Reading a nanobody interface on a Knr4/Smi1-like domain, swap by swap

The target is a Knr4/Smi1-like domain-containing protein from Curtobacterium, and the sequence here may be just one domain of it. The binder is a nanobody of 112 residues. Every structure and every outcome below comes from computation; nothing has been measured at the bench.

Target sequence: MTKLSQDAWPELSGLIAAAPAAQVLEGGSAADRAHLGLTERSYLGALITHTGGITVDHGWLRLLGGAGGRLPSVLDANTDSSGRCVVGFDVLGGVFALDGGSLGVGDGRVHYFAPDSLRWEGLDLTHSEFLTAMLTDAIGHLHGSLRWDGWAADVAALALDRGFSMYPPLWTAEGKDPNASDRRDAPMTEVARDHWPAGTSERSDGRG
Starting nanobody: EVQLVESGGGLVQAGGSLRLSCVASGILNDNYANAWYRQPPGNERDWVATIVKSATFYADSVKGRFTVSRDNAKNTLYLQMNSLEPEDTATYYCWDQRYRIWGQGTLVTVSS

Co-folded model of the target and the binder:
């Protein structure tokens, strides 16, 4: 019997390669992984070491990796001790974070800041369960009701530091049908506001 | 090499229940996703439900009515379908993420 590699990247890269409309982004930093206290045996550690992140489902979901790529790194997004670890964003300003105590009981499970409620929701998933599921159509459990006709092409055309600003806003009664809302290509600094790290392209206004 | 075989389909009246089974010829690895899809007559294949270890995910159209589960000892994936509606009429397929394979399908017909 052959023992499996300690590095999680071979398994994870295989899942990404099999996922429709997913891509590995250039970048990665073993130094970032080490600074965060992660091993290469975890999916998160492997993403940080070997990638600048991944895009899932035509770019709808952007999962963060290490330095050197077109997304903020996990390290960039988590520059202070806040009791959470931000690991991804969606194009509507949703945020995915691991709970270190500020979102729930501090068990490291994934929480989602939902752009249509402006509330954190516990998903009751480990990071590896979350990543494995999001590389399938299960992403529709979270995002199916937030999508509009033609969303995949619209999303694929976005730069990775941009998202969609919706009017009326998704969290309002008037904004509950994405097909009826106006959509505007906008910077992630506007769409995800304070959740998006300021340092990637921010120099003048201090918003972060 | 690995094959998936669905069973348990049939004719049922609206409001009724069915349990579908999907038996794998090889060992399913619960670190990977398994899923149910359905193809209504004359339509495209739609995602229904996914399971990864103990976590379950459902399409909006089936939430609260359908339950996906897995029995590791029997190497079998299940779909419990309750409160069936005529719109649930379809061929149901199971799917394995690791091997990227489909079963042959089992037909469910819901009469009004």
């Amino acid at each position: 019997m052959t023992k499996l590699s300690q590095d999680a990247w071979p398994e994870l890269s295989g899942l990404i390669a099999a996922a429709p409309a997913a891509q590995v982004l250039e970048g990665g930093s073993a130094a970032d992984r080490a600074h965060l206290g992660l091993t290469e045996r975890s999916y998160l550690g492997a993403l940080i070491t070997h990638t600048g992140g991944i895009t899932v489902d035509h770019g709808w979901l952007r999962l963060l990796g290490g330095a050197g790529g077109r997304l903020p790194s996990v390290l960039d997004a988590n520059t202070d001790s806040s009791g959470r670890c931000v690991v991804g964003f969606d194009v509507l300003g949703g945020v995915f974070a691991l709970d270190g105590g500020s979102l729930g009981v501090g068990d490291g499970r994934v929480h989602y800041f939902a752009p249509d409620s402006l509330r954190w929701e516990g998903l009751d998933l480990t990071h590896s369960e979350f990543l494995t599921a999001m590389l399938t159509d299960a992403i529709g459990h979270l995002h199916g009701s937030l999508r509009w006709d033609g969303w995949a092409a619209d999303v694929a055309a976005l730069a990775l530091d941009r998202g969609f600003s919706m009017y009326p806003p998704l969290w309002t009664a008037e904004g509950k049908d994405p097909n009826a809302s106006d959509r505007r290509d906008a910077p992630m600094t506007e769409v995800a506001r304070d959740h998006w790290p300021a340092g990637t392209s921010e120099r003048s206004d201090g918003r972060g | 090499e690995v094959q998936l075989v669905e069973s348990g389909g049939g004719l049922v009246q609206a409001g009724g229940s069915l349990r579908l089974s999907c038996v794998a010829s090889g060992i399913l690895n619960d670190n990977y996703a398994n899923a149910w899809y359905r193809q209504p007559p004359g339509n495209e294949r739609d995602w229904v439900a996914t399971i990864v270890k103990s976590a379950t995910f459902y399409a909006d159209s089936v939430k609260g009515r359908f339950t996906v589960s897995r029995d590791n000892a029997k190497n079998t994936l299940y779909l419990q379908m309750n409160s069936l509606e005529p719109e649930d009429t379809a061929t149901y397929y199971c799917w394995d993420q690791r091997y990227r394979i489909w079963g042959q399908g089992t037909l469910v017909t819901v009469s009004s």

Numbering runs straight along each chain, so the nanobody numbers don't follow an antibody scheme. In the modelled complex, the nanobody sits on helical parts of the target, with Leu125 and Thr136 in loops. From CDR1, binder Tyr32 hydrogen-bonds to target Glu11 and packs against Glu11 and Leu15. CDR2 supplies much of the middle: Thr50 rests on Ala138, Val52 on Glu129, Thr132 and Ala133, and Phe57 on Leu125, Ala133, Ala138 and His141, while the backbone of Tyr58 hydrogen-bonds to His141. In CDR3, Trp95 covers Thr136, Gln97 reaches Leu15, Thr136 and the backbone of Thr132, and Arg100 lies on Ala18. The framework joins in too. Tyr37 hydrogen-bonds to Asp137, Trp47 spans Asp137 to His141, and the Lys63 side chain bonds to the backbone of His141.

The first step is Phe57→Tyr in CDR2. Phe57 sits against target Leu125, Ala133, Ala138 and His141. The swap is predicted to impair binding badly, so the starting design remains the current lead. The model offers no trustworthy placement for Tyr57, so its contacts can't be read. Tyrosine keeps the ring but adds a polar hydroxyl, which may suit this largely nonpolar patch poorly.

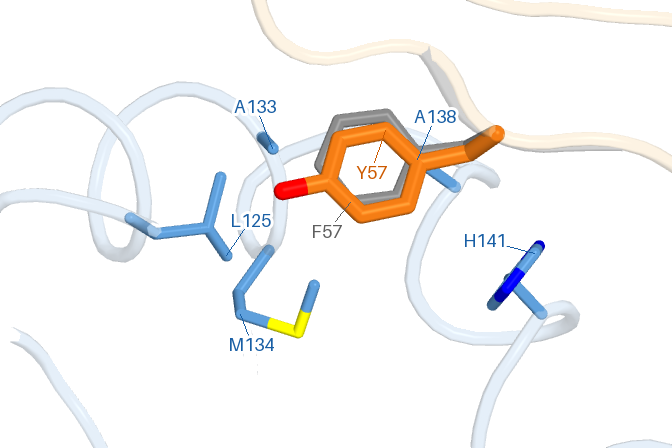
Phe57→Tyr laid onto the earlier design's pose, with the old side chain in gray, the new one in orange, and target Leu125, Ala133, Met134, Ala138 and His141 in blue. In every panel, a dashed line is a polar contact in that particular model; some don't hold up in repeat predictions, and the text doesn't count them.

Next comes Arg100→Gly in CDR3, where the arginine packs against target Ala18. The prediction hardly moves, and the current lead stays as it is. Gly100 has no lasting contact with the target. Losing a long side chain here seems to cost little, perhaps because it met only one small alanine.

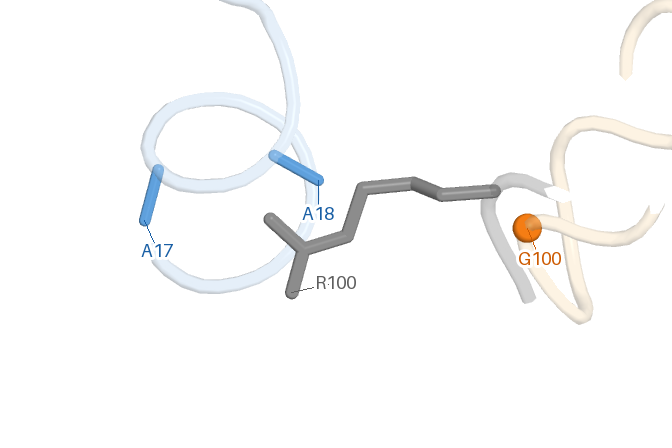
Arg100→Gly in CDR3, near target Ala17 and Ala18.

The following step is Asn34→Leu, in CDR1. Asn34 makes no steady contact with the target. The swap comes out ahead in the prediction, so Leu34 is carried forward in a new current lead. Leu34 doesn't touch the target steadily either, so the contacts leave the gain unexplained. An indirect effect within the nanobody, from trading a polar side chain for a nonpolar one, is possible.

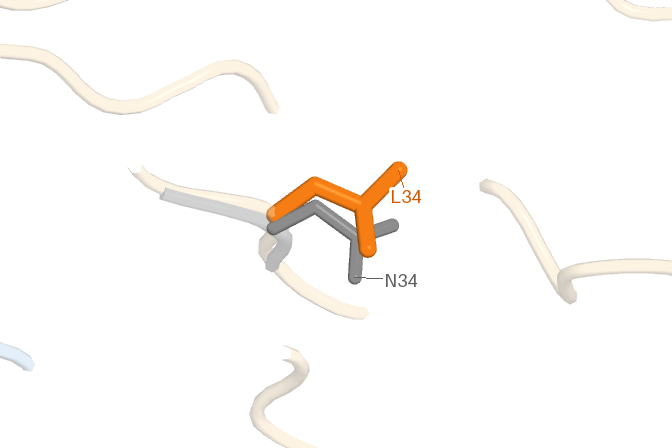
Asn34→Leu in CDR1, with no target residue close enough to be drawn.

Asn31→Arg stays in CDR1. In the current lead, Asn31 only grazes target Thr132. This swap is computed to be strongly unfavorable and is dropped. The modelled pose is too uncertain to say where Arg31 goes. Arginine is much larger than asparagine and carries a charge, so the loop may not accommodate it in this setting.

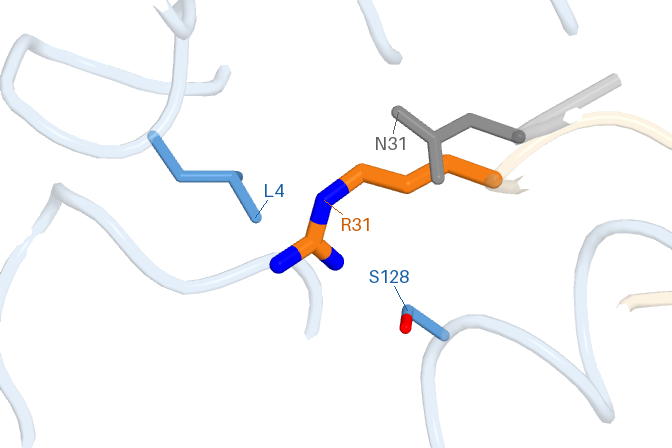
Asn31→Arg in CDR1, with target Leu4 and Ser128.

Now two swaps arrive together: Val52→Ala in CDR2 and Gln97→Asn in CDR3. Val52 packs against target Glu129, Thr132 and Ala133; Gln97 touches Leu15 and Thr136, and its side chain hydrogen-bonds to the backbone of Thr132. The pair falls far behind in the prediction, and the current lead is unchanged. Neither new residue can be placed reliably. Both are shorter than what they replace, so lost reach is a fair guess, but the step can't say which one matters more.

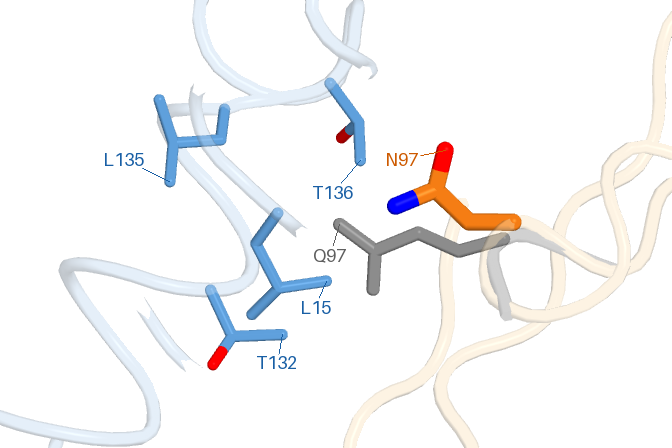
Gln97→Asn laid onto the earlier design's pose, with target Leu15, Thr132, Leu135 and Thr136.

Thr50→Leu is a CDR2 swap at a residue that packs against target Ala138. It is predicted to impair binding, and Thr50 is kept. Leu50 leans on Thr136 instead. Around it, Trp47 loses Gly140, Val52 loses Ala133, and Lys63 loses its hydrogen bond to the backbone of His141. The bulkier leucine probably disturbs its neighbours more than its own new contact repays.

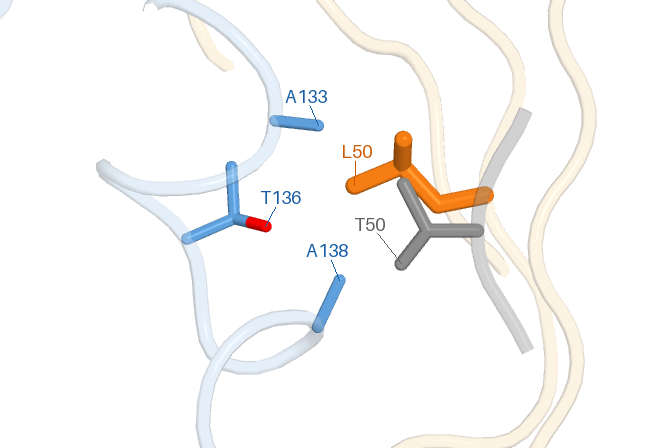
Thr50→Leu in CDR2, with target Ala133, Thr136 and Ala138.

Ala33→Pro returns to CDR1, where the alanine makes only slight contact with target Thr132 and Thr136. The result is essentially level with the current lead, which therefore stays. Pro33 packs against both threonines. Asn31 picks up a hydrogen bond to Glu11, Tyr32 loses its own, and Trp47 and Thr50 each give up a contact. The gains and losses look like a trade that roughly cancels.

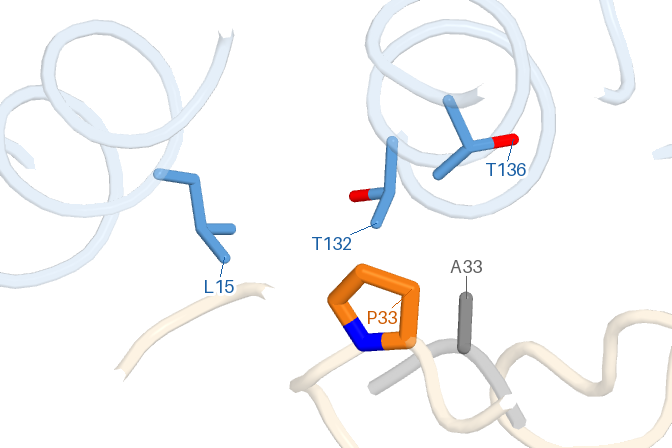
Ala33→Pro in CDR1, with target Leu15, Thr132 and Thr136.

Phe57→Val tests the CDR2 phenylalanine again, still set against Leu125, Ala133, Ala138 and His141. The predicted loss is large, and Phe57 stays. Val57 just grazes Leu125. Ala55 gains Glu129, but Tyr32 loses its hydrogen bond to Glu11, and Trp47 and Thr50 lose packing. Valine is nonpolar but small, so it likely leaves much of the patch uncovered.

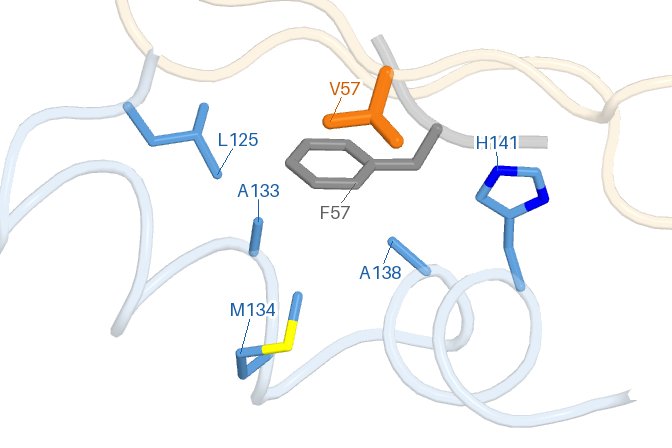
Phe57→Val in CDR2, with target Leu125, Ala133, Met134, Ala138 and His141.

Two neighbours change in the next step, Phe57→Leu and Tyr58→Arg. Phe57 has the four contacts already described, and the Tyr58 backbone hydrogen-bonds to target His141. Together they come out far behind in the prediction, and neither is adopted. The binder shifts on the target: Leu57 keeps only Leu125, Arg58 holds nothing steadily, and Trp47 loses Asp137 and Gly140. New contacts from Asn31, Ser54 and Ala55 to the acidic Glu11 and Glu129 don't make up for it. Leucine lacks the flat ring of phenylalanine, which may matter, but the damage can't be divided between the two swaps.

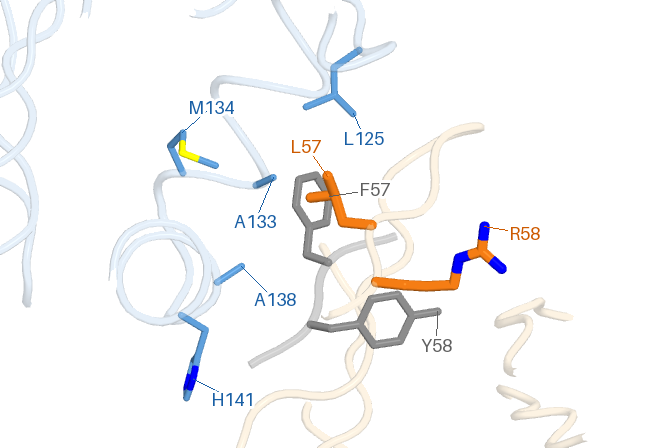
Phe57→Leu and Tyr58→Arg in CDR2, with target Leu125, Ala133, Met134, Ala138 and His141.

Ala33→His puts a larger side chain where alanine lightly meets target Thr132 and Thr136. It is computed to be very unfavorable, and Ala33 remains. The prediction gives no dependable position for His33. Histidine is a good deal bigger than alanine, or the proline tried earlier, so crowding is a reasonable suspicion.

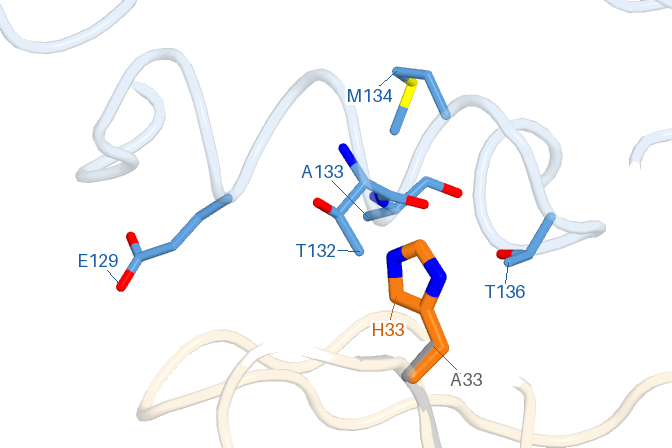
Ala33→His laid onto the earlier design's pose, with target Glu129, Thr132, Ala133, Met134 and Thr136.

Tyr32→Trp concerns the CDR1 tyrosine that hydrogen-bonds to target Glu11 and packs against Glu11 and Leu15. The swap comes out behind in the prediction, so Tyr32 stays. Trp32 still packs against the same two residues, but the hydrogen bond is gone. The likely lesson is that aromatic bulk alone doesn't replace that polar contact.

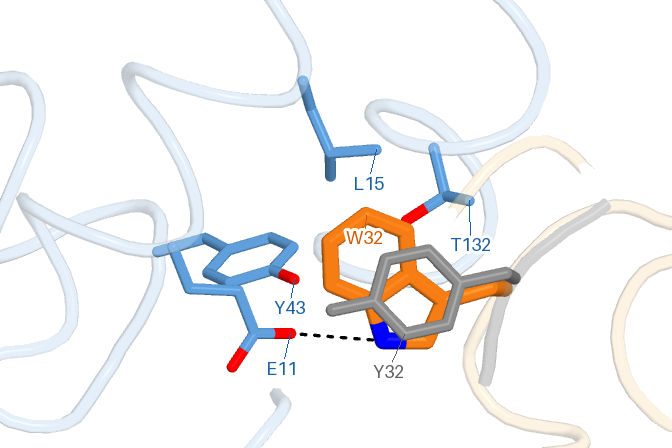
Tyr32→Trp in CDR1, with target Glu11, Leu15, Tyr43 and Thr132.

The next pair is Ala55→Met in CDR2 and Arg100→Asn in CDR3. Ala55 only brushes target Leu125 and Glu129; Arg100, in the current lead, packs against Ala18 and hydrogen-bonds to its backbone. Binding is predicted to be impaired, and both swaps are set aside. Met55 packs against Leu125, while Asn100 finds no steady partner. Tyr32 also loses its hydrogen bond to Glu11, and Val52 its packing on Glu129. Those losses may outweigh methionine's added nonpolar contact, though the pair doesn't show which swap causes them.

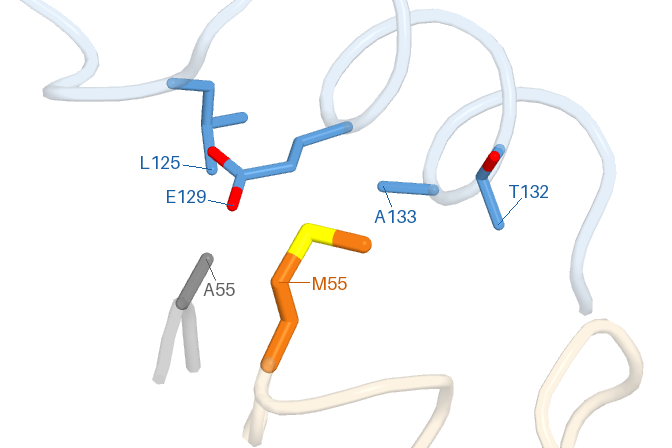
Ala55→Met in CDR2, with target Leu125, Glu129, Thr132 and Ala133.

Tyr32→Ile and Ala55→Pro come together. Tyr32 has its hydrogen bond to Glu11 and its packing on Glu11 and Leu15, and Ala55 its faint touch on Leu125 and Glu129. The pair is predicted to impair binding severely, and the current lead holds. Ile32 merely skims Thr132, whereas Pro55 packs against Leu125 and Glu129. The pose moves, and Trp47 and Lys63 each lose a contact. Isoleucine has neither a ring nor a hydroxyl to offer Glu11, which probably contributes, though proline's share is unknown.

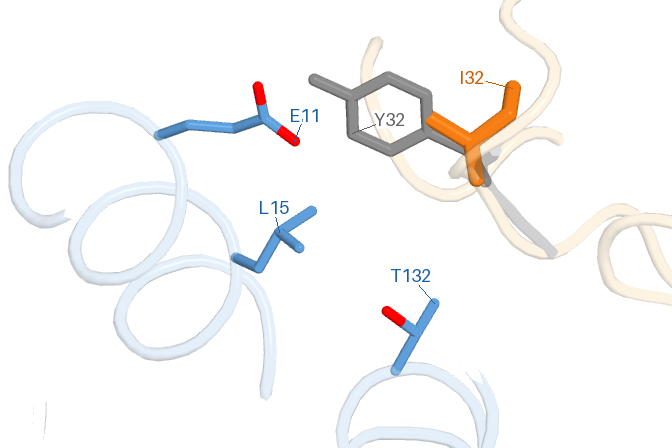
Tyr32→Ile in CDR1, with target Glu11, Leu15 and Thr132.

Another CDR1 pair follows: Asn29→Leu with Asn31→Arg. Asn29 has no steady target contact, and Asn31 only skims Thr132. Together they are predicted to improve binding, so both join Leu34 in the new current lead. Arg31 now forms a salt bridge with target Glu11, a natural match of opposite charges. Leu29 itself touches nothing steadily. Since Arg31 alone fared very badly on this same background, the gain seems to depend on the combination; Leu29 alone is untested.

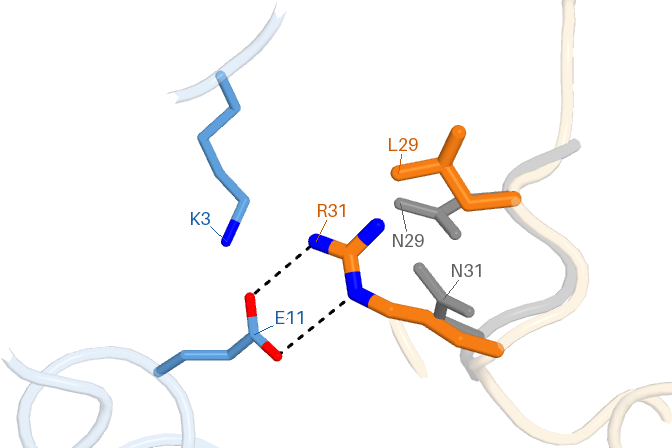
Asn29→Leu and Asn31→Arg in CDR1, with target Lys3 and Glu11.

Lys53→Arg and Tyr58→Ile are both in CDR2. In the current lead, Lys53 packs against target Glu129, and the Tyr58 backbone hydrogen-bonds to His141. The pair lands far behind in the prediction and is not kept. No reliable pose emerges for either residue. Since Lys53→Arg preserves the positive charge, losing the tyrosine may be the heavier change, but this step doesn't separate them.

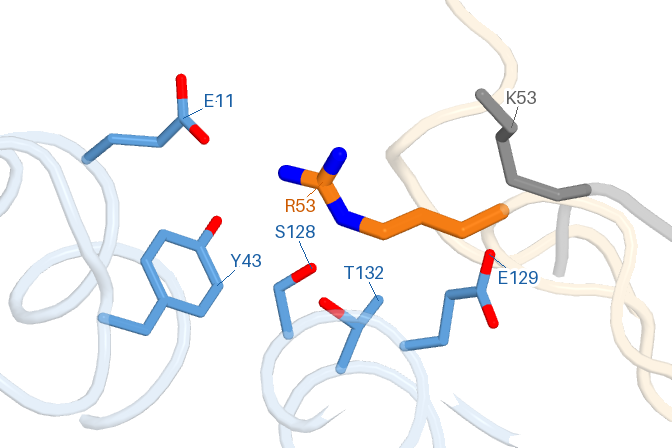
Lys53→Arg laid onto the earlier design's pose, with target Glu11, Tyr43, Ser128, Glu129 and Thr132.

Arg31→Lys and Phe57→Thr are tried as a pair. Arg31 holds the salt bridge to Glu11, and Phe57 covers Leu125, Ala133, Ala138 and His141. The combination is computed to be highly unfavorable, and the current lead keeps both originals. Neither replacement can be located with confidence. Threonine is small and partly polar, a weak substitute for phenylalanine's ring, but the lysine's effect can't be told apart.

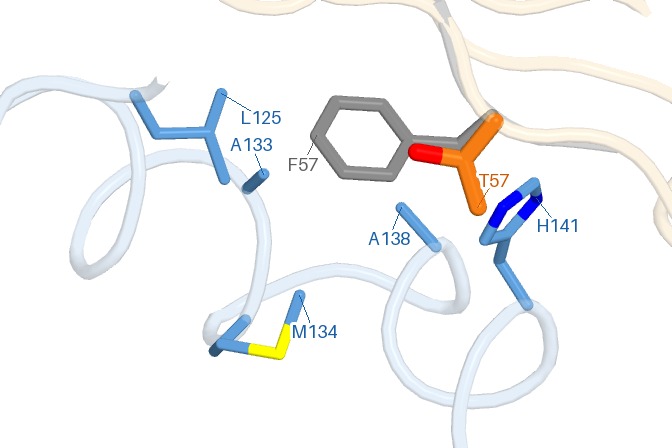
Phe57→Thr laid onto the earlier design's pose, with target Leu125, Ala133, Met134, Ala138 and His141.

Tyr58→Val isolates the CDR2 tyrosine, whose backbone hydrogen-bonds to target His141. The predicted harm is large, and Tyr58 stays. Val58 retains that backbone bond, so its loss can't be the explanation. Instead, Trp47 drops Gly140 and Lys63 drops its packing on His141. The larger aromatic side chain may help support its neighbours.

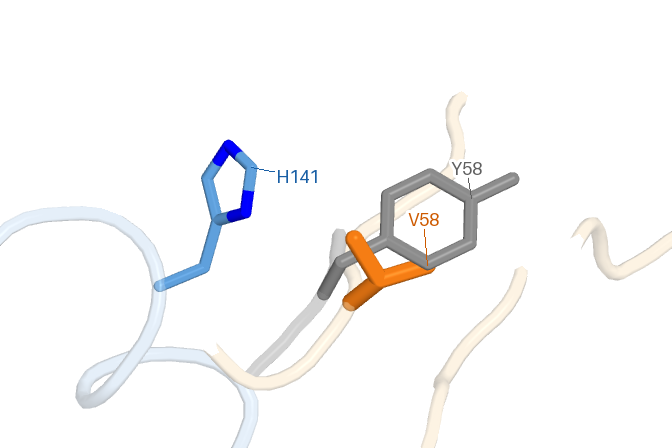
Tyr58→Val in CDR2, with target His141.

Arg31→His in CDR1 is combined with Val52→Tyr in CDR2. Arg31 pairs with Glu11, and Val52 packs against Glu129, Thr132 and Ala133. The two together rank far behind in the prediction, so the current lead is retained. Their placement is too unsure to read contacts from. Tyrosine is much bulkier than valine, and histidine is less reliably charged than arginine; either could hurt.

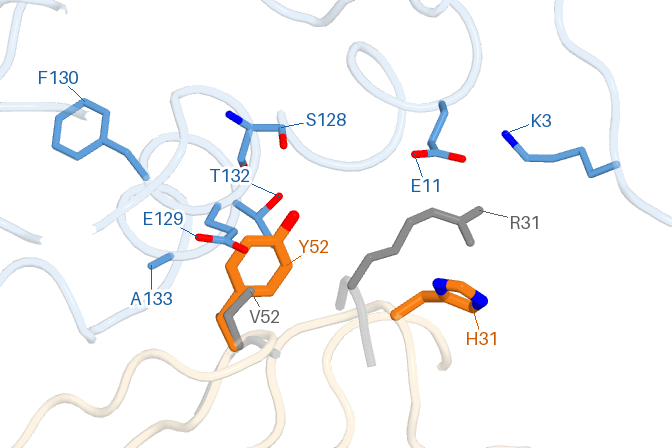
Arg31→His and Val52→Tyr laid onto the earlier design's pose, with target Lys3, Glu11, Ser128, Glu129, Phe130, Thr132 and Ala133.

The overall best is therefore the starting nanobody with Asn29→Leu, Asn31→Arg and Asn34→Leu. It is predicted to bind better than the start, through a confidently modelled interface.

Final nanobody: EVQLVESGGGLVQAGGSLRLSCVASGILLDRYALAWYRQPPGNERDWVATIVKSATFYADSVKGRFTVSRDNAKNTLYLQMNSLEPEDTATYYCWDQRYRIWGQGTLVTVSS

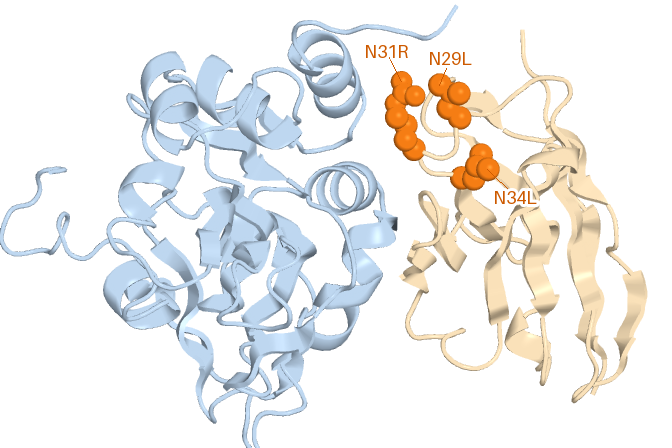
The whole final complex, with the target in pale blue, the nanobody in pale orange, and the side chains that differ from the start as orange spheres.

What do the predictions favor against this target? Above all, phenylalanine at binder position 57, over Leu125, Ala133, Ala138 and His141. Tyrosine and valine each fail there alone, and leucine and threonine fail in pairs, so a full, nonpolar ring looks best. Position 58 favors tyrosine: valine alone is very costly, even with the backbone bond intact, and the pairs with arginine or isoleucine agree. Near Glu11, position 32 favors an aromatic residue that can also hydrogen-bond, since tryptophan loses ground. Arginine at 31 adds a fitting positive charge, but only the version with Leu29 does well.

Compact side chains are favored at 50, where leucine disrupts its surroundings, and at 33, where proline is tolerated but histidine is not. Valine at 52 and glutamine at 97 are best left alone, though their replacements were only tried in pairs. Position 100 looks more forgiving, as glycine changes little. Leucine at 34 helps without touching the target, a reminder that contacts don't explain everything. The things to avoid are small or polar replacements for Phe57, extra bulk at 33 and 50, and any assumption that a charge facing Glu11 will work whatever the rest of the loop looks like.